Client: The target is a GGDEF domain-containing protein from unclassified Theionarchaea, possibly just one domain of it.

Target sequence: MVIALDLDKFGDLTRKMGWTEYSPNPVTRYLSHAVADFAEIHQATILYGLDVERGTEEAQLYCSHPDMDAIVTDLETMRREIRNLSETTLSVGIAHITPDVPVKALKDFHLAKKALKESKRKGRIVVL

Starting binder: SRRERRRLRKEVKKVIDEEQKKFRKILKEHDGDDDDDDNDEANAQLAAIIRELSELDKILRALR

Predicted starting complex, target first:
Amino acid sequence: MVIALDLDKFGDLTRKMGWTEYSPNPVTRYLSHAVADFAEIHQATILYGLDVERGTEEAQLYCSHPDMDAIVTDLETMRREIRNLSETTLSVGIAHITPDVPVKALKDFHLAKKALKESKRKGRIVVL
Amino acid sequence: SRRERRRLRKEVKKVIDEEQKKFRKILKEHDGDDDDDDNDEANAQLAAIIRELSELDKILRALR
Repeated sequence: MVIALDLDKFGDLTRKMGWTEYSPNPVTRYLSHAVADFAEIHQATILYGLDVERGTEEAQLYCSHPDMDAIVTDLETMRREIRNLSETTLSVGIAHITPDVPVKALKDFHLAKKALKESKRKGRIVVL
Repeated sequence: SRRERRRLRKEVKKVIDEEQKKFRKILKEHDGDDDDDDNDEANAQLAAIIRELSELDKILRALR
């Protein structure tokens, strides 16, 4: 399983709130913490994006043995908490479960990117 | 020792960062490719990086 997540219109939010770019703020600080905890709970590998020092705006994760219901529940909690913290939203795209060694890794990551684009359009988690 | 474990954890984190940069670079180089199924070299590189990142994370946890 590949999970892609991204803060929507984050540049617009930082300008509106007067926050500096590339420094932690309440939203990116929360997301850094949430992504790190999520990866530990679900034994997922963080592929890129986690940046505690600059603040996390996006991430990609890989999970070889996912529990879909538990993962979606925790991702919906993240989405709710970000909406409570700010006017921004978190978009989430999920691609199909892959084996321990992804044979078609590019396909899975492109599917996760497609799912993320659909999540931005639909305003909900998208699983492809 | 505690000092040695901290030094080793720092070295492991540095390798993780390097592998994540490689991963992202490969994705950017193949952004928009329609032939994902036919790119055996890139698929092998990404699979190897994912496996290495998973093993490095296990090592990092063991050094806590």

Consultant: All structures and outcomes here are computed predictions, not measurements.

Client: Is the first candidate, with binder mutations D37→L, A47→V and S54→A, a gain or a loss for binding?

Consultant: A predicted gain, so it becomes the parent. In the binder's loop, D37 only grazes target K104, whereas leucine lies against L106, K107 and H110. On helix 2, valine reaches target P102 and V103, which alanine does little to engage. Position 54 stays marginal, and binder D38 gains a salt bridge to target K104. Added nonpolar contact plausibly helps, though no single mutation can take the credit.

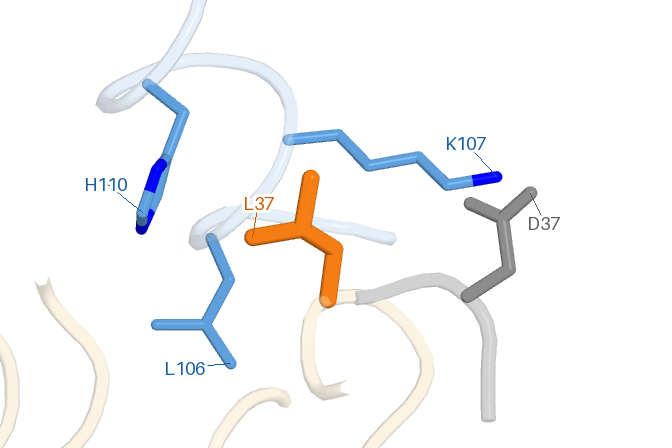
D37→L beside target L106, K107 and H110, with the old side chain in gray (overlaid on the new pose), the new in orange and target residues in blue. Only one of the repeated predictions is pictured each time, with dashes for its possible hydrogen bonds; a bond that most other predictions lack is treated as absent in the text.

Client: Tell me if L27→E with D57→Q compromises binding.

Consultant: It doesn't; predicted binding is far stronger, and this is the new parent. On helix 1, position 27 trades contact with target F109 for a salt bridge to K113, while binder L46 picks up F109. On helix 2, D57 hardly reaches the target, but the longer, neutral glutamine rests on target I46 and hydrogen-bonds to its backbone. Either mutation could be responsible.

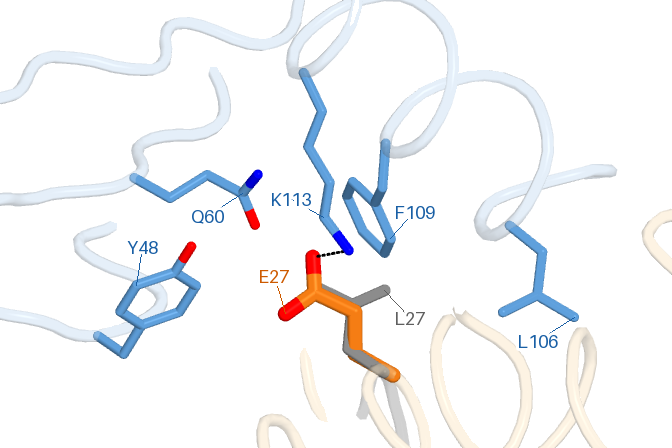
L27→E with target Y48, Q60, L106, F109 and K113.

Client: Does the candidate with E19→Q, Q20→S and D36→S bind more or less avidly than the parent?

Consultant: About equally, by prediction, so the parent stays. Binder Q20, on helix 1, hydrogen-bonds to the target's I46 backbone and touches L47 and Y48. Serine bonds to the L47 backbone instead and keeps Y48, apparently a fair exchange. Positions 19 and 36 make little or no contact either way.

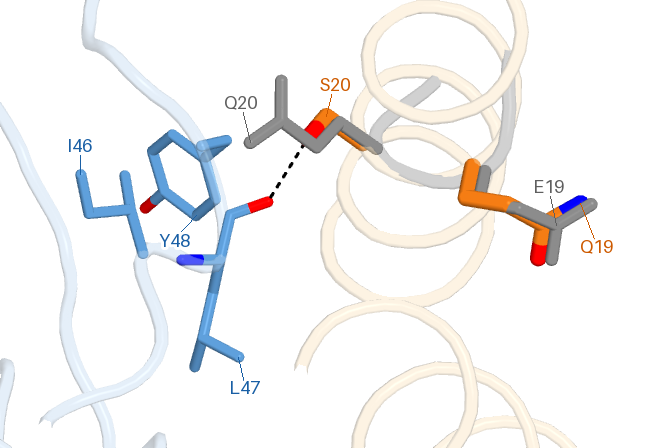
Q20→S and E19→Q with target I46, L47 and Y48.

Client: Are F23→Y, Q57→H and R64→T together a gain or a loss?

Consultant: Seemingly a loss, in the model. Tyrosine keeps the helix 1 ring against target L47, Y48 and F109 and adds a hydrogen bond to Q60. Histidine preserves the bond to the target's I46 backbone. Threonine, however, gives up the binder's terminal salt bridge to target E40. That may be the cost, but the other two mutations aren't cleared.

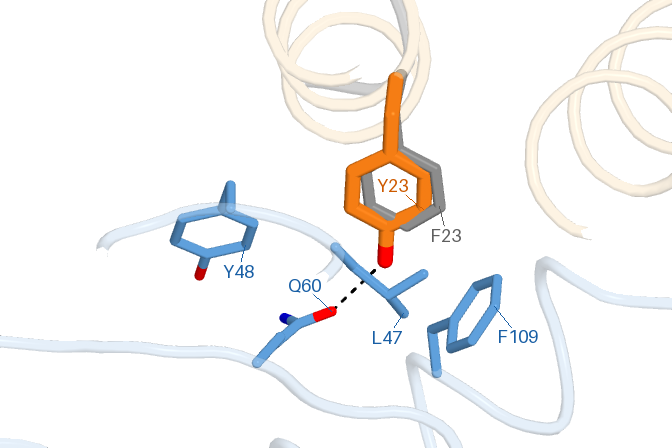
F23→Y with target L47, Y48, Q60 and F109.

Client: Do R24→L, L37→A and L53→W compromise binding?

Consultant: Yes, predicted binding is severely compromised, and no reliable pose emerges. In the parent, R24 leans on target Y48, L37 on L106 and H110, and L53 on L47. Alanine may leave a gap and tryptophan may crowd the target strand, but there are no trustworthy new contacts to check.

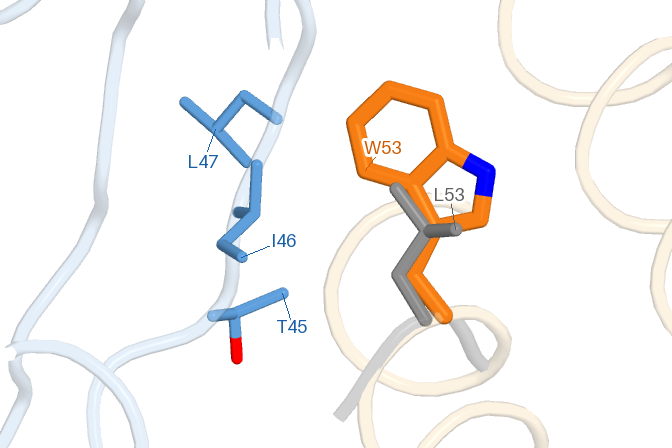
L53→W with target T45, I46 and L47.

Client: With Q20→S and Q57→N, is binding more or less avid?

Consultant: Much less avid, the prediction says. Serine makes the same exchange as before, but asparagine, one methylene shorter than glutamine, loses the hydrogen bond to the target's I46 backbone. Binder L46, A54 and R61 also lose contacts. Since Q20→S was tolerated earlier, insufficient reach at 57 is the likelier cause.

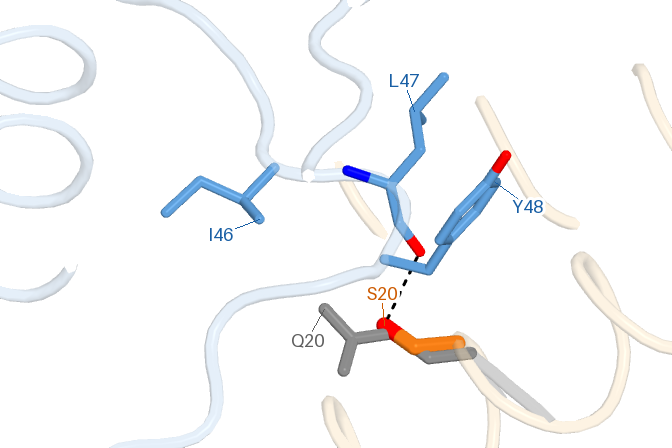
Q20→S with target I46, L47 and Y48.

Client: Would you call K25→R, D35→E and D40→E a gain or a loss?

Consultant: Neither; a predicted wash. These binder positions, in helix 1, the loop and helix 2, keep their charges and have no lasting target contact before or after. A salt bridge appears between binder R24 and target E58, without evident benefit.

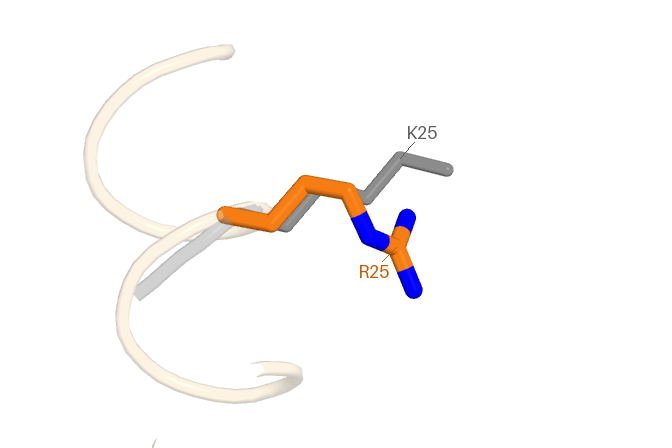
K25→R, with no target residue near enough to draw.

Client: Tell me if D33→G with D38→E compromises binding.

Consultant: No, modelled binding is intact, though no better. Loop position 33 stays clear of the target, and glutamate at 38 keeps aspartate's salt bridge to target K104. A flexible lysine can presumably meet either acid.

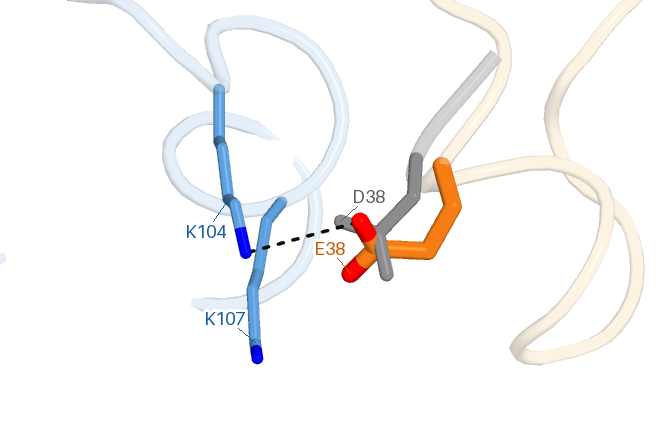
D38→E with target K104 and K107.

Client: Does K14→A with Q20→S bind more or less avidly?

Consultant: About as avidly, as computed. Position 14 on helix 1 doesn't engage the target, and serine again bonds to the target's L47 backbone. Binder D38 gains a salt bridge to K107 while binder L46 and R61 each give up a contact. This strengthens the suspicion that Q57→N drove the earlier drop.

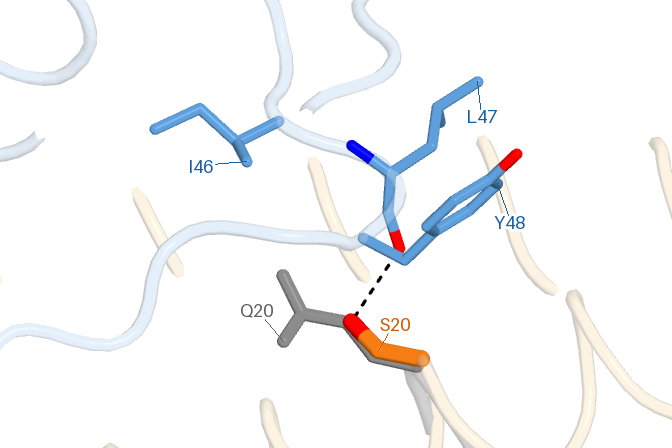
Q20→S with target I46, L47 and Y48.

Client: Is A42→L with N43→S a gain or a loss?

Consultant: The model indicates a loss. On helix 2, N43 hydrogen-bonds to the backbone of both A105 and L106 in the target. Serine keeps the A105 bond but loses hold of L106, as does binder H30. Leucine at 42 reaches L106 better than alanine, yet I infer that this cannot replace the amide's grip.

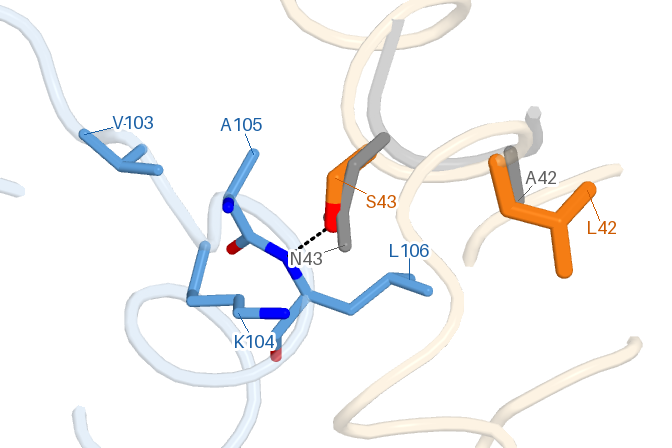
N43→S and A42→L with target V103, K104, A105 and L106.

Client: Do K13→E, E27→Q and D31→G compromise binding?

Consultant: No, it is predicted to hold roughly level. Both E27 and the loop's D31 lose their salt bridges to target K113, while Q27 finds a hydrogen bond to target Q60. Position 13 stays out of contact. So those bridges look dispensable, at least with another polar contact on offer.

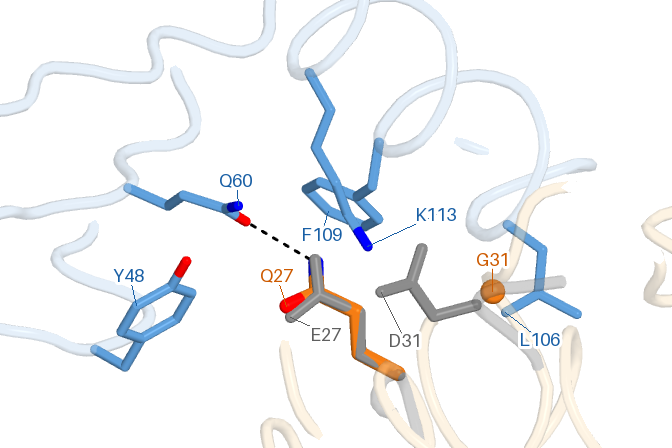
E27→Q and D31→G with target Y48, Q60, L106, F109 and K113.

Client: And Q20→S with D36→S: more avid or less?

Consultant: Equally avid, near enough, in the prediction. S20 once more swaps the target's I46 backbone for that of L47, and loop position 36 only brushes target L106 with either side chain. New contacts elsewhere, including binder E27 to target Y48, bring no clear advantage.

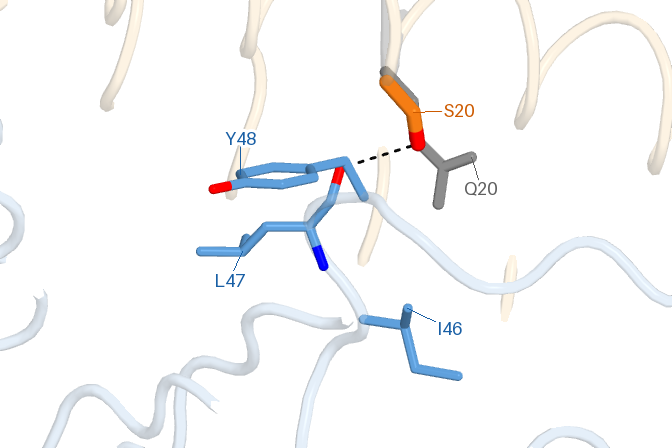
Q20→S with target I46, L47 and Y48.

Client: Is E27→L with R61→Y a gain or a loss?

Consultant: A computed loss. Leucine returns to target F109 and gives up K113, while binder L46 loses F109. On helix 2, tyrosine still touches target E40 but lacks arginine's positive charge and its hydrogen bond to the A44 backbone. With glutamine tolerated at 27, that position may prefer polarity, though R61→Y could equally explain the decline.

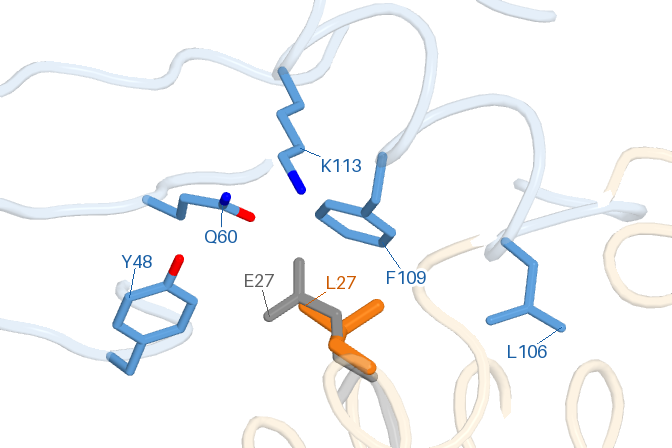
E27→L with target Y48, Q60, L106, F109 and K113.

Client: Tell me if L37→M with A42→P compromises binding.

Consultant: Yes, modelled binding weakens. Methionine moves to target K107, leaving the L106 and H110 surface that leucine covers. Proline makes no lasting contact and may distort the start of helix 2, since neighboring N43 loses its bond to the target's A105 backbone. The two effects can't be separated.

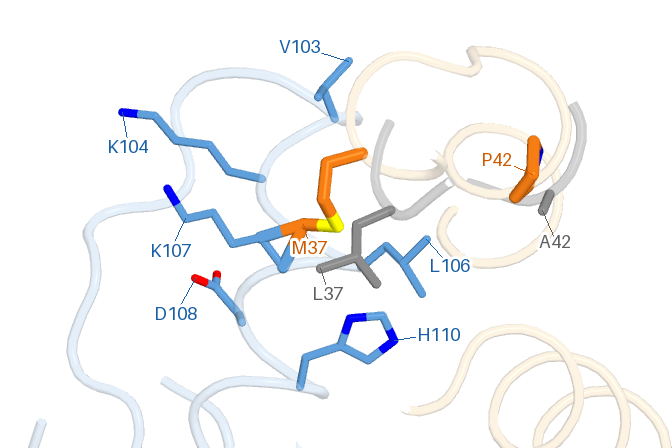
L37→M and A42→P with target residues including K104, L106, K107 and H110.

Client: Does H30→L with L53→N bind more or less avidly than the parent?

Consultant: Far less avidly, by prediction. Leucine at 30, on helix 1, keeps histidine's contact with target L106. Asparagine at 53 abandons target L47 for T45 and a hydrogen bond to the I46 backbone, and binder L46 loses F109. A new hydrogen bond seems poor payment for lost hydrophobic packing, although H30→L may contribute.

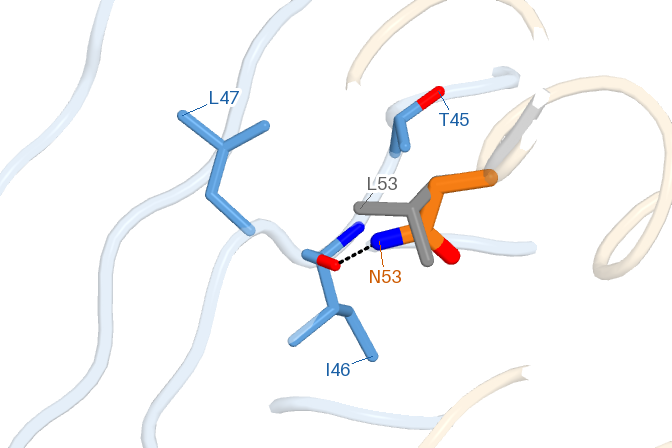
L53→N with target T45, I46 and L47.

Client: Are Q20→I, E27→N and L37→I a gain or a loss?

Consultant: A large predicted loss, with no dependable placement on the target. Isoleucine's side chain cannot make Q20's hydrogen bond to the target backbone, asparagine lacks E27's charge and reach, and isoleucine at 37 branches differently from the leucine that fits target L106 and H110. Each is only a possible cause.

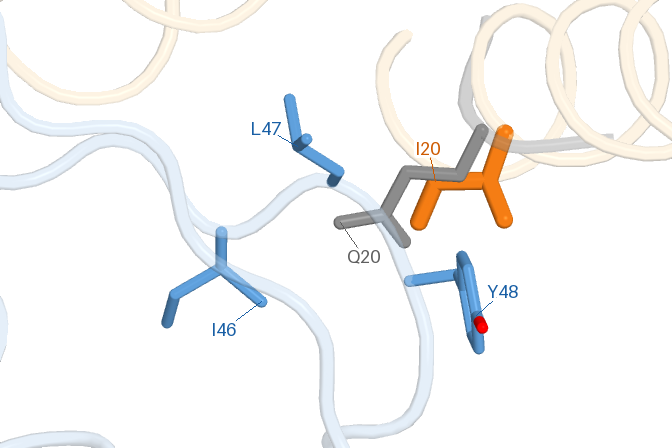
Q20→I, overlaid on the parent's pose, with target I46, L47 and Y48.

Client: Which design comes out best overall?

Consultant: The second candidate, carrying L27→E, D37→L, A47→V, S54→A and D57→Q. It has a confidently modelled interface and is predicted to bind far better than the start.

Final sequence: SRRERRRLRKEVKKVIDEEQKKFRKIEKEHDGDDDDLDNDEANAQLVAIIRELAELQKILRALR

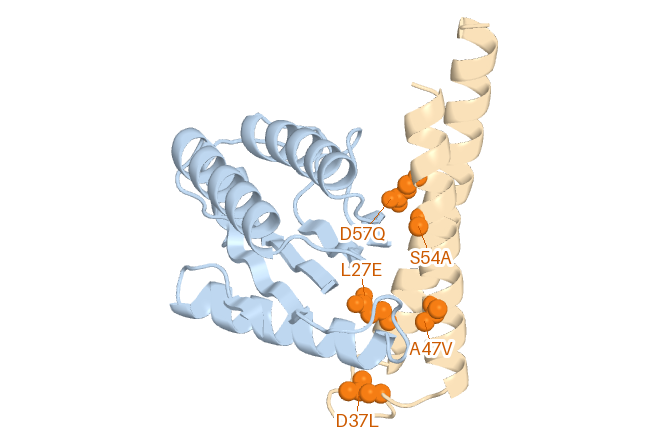
The final complex, with the target pale blue, the binder pale orange and side chains that differ from the start as orange spheres.

Client: What does this target want from a binder?

Consultant: The predictions favor hydrophobic packing flanked by hydrogen bonds to the target's backbone, though most evidence comes from combined mutations. Along the target strand, binder F23 and L53 cover L47, Q57 reaches the I46 backbone, and position 20 accepts glutamine or serine. Around the target helix bearing L106 and F109, they favor L37, L46 and I50 for packing and N43 for backbone bonds, with V47 against nearby P102.

At the edges, they favor glutamate or glutamine at binder 27, either acid at 38, and arginines at 61 and 64 near target E40. Binder positions 13, 14, 19, 25, 33, 35, 36 and 40 appear tolerant. They argue against shortening the side chains at 43 or 57, placing proline at 42, or replacing the leucines at 37 and 53.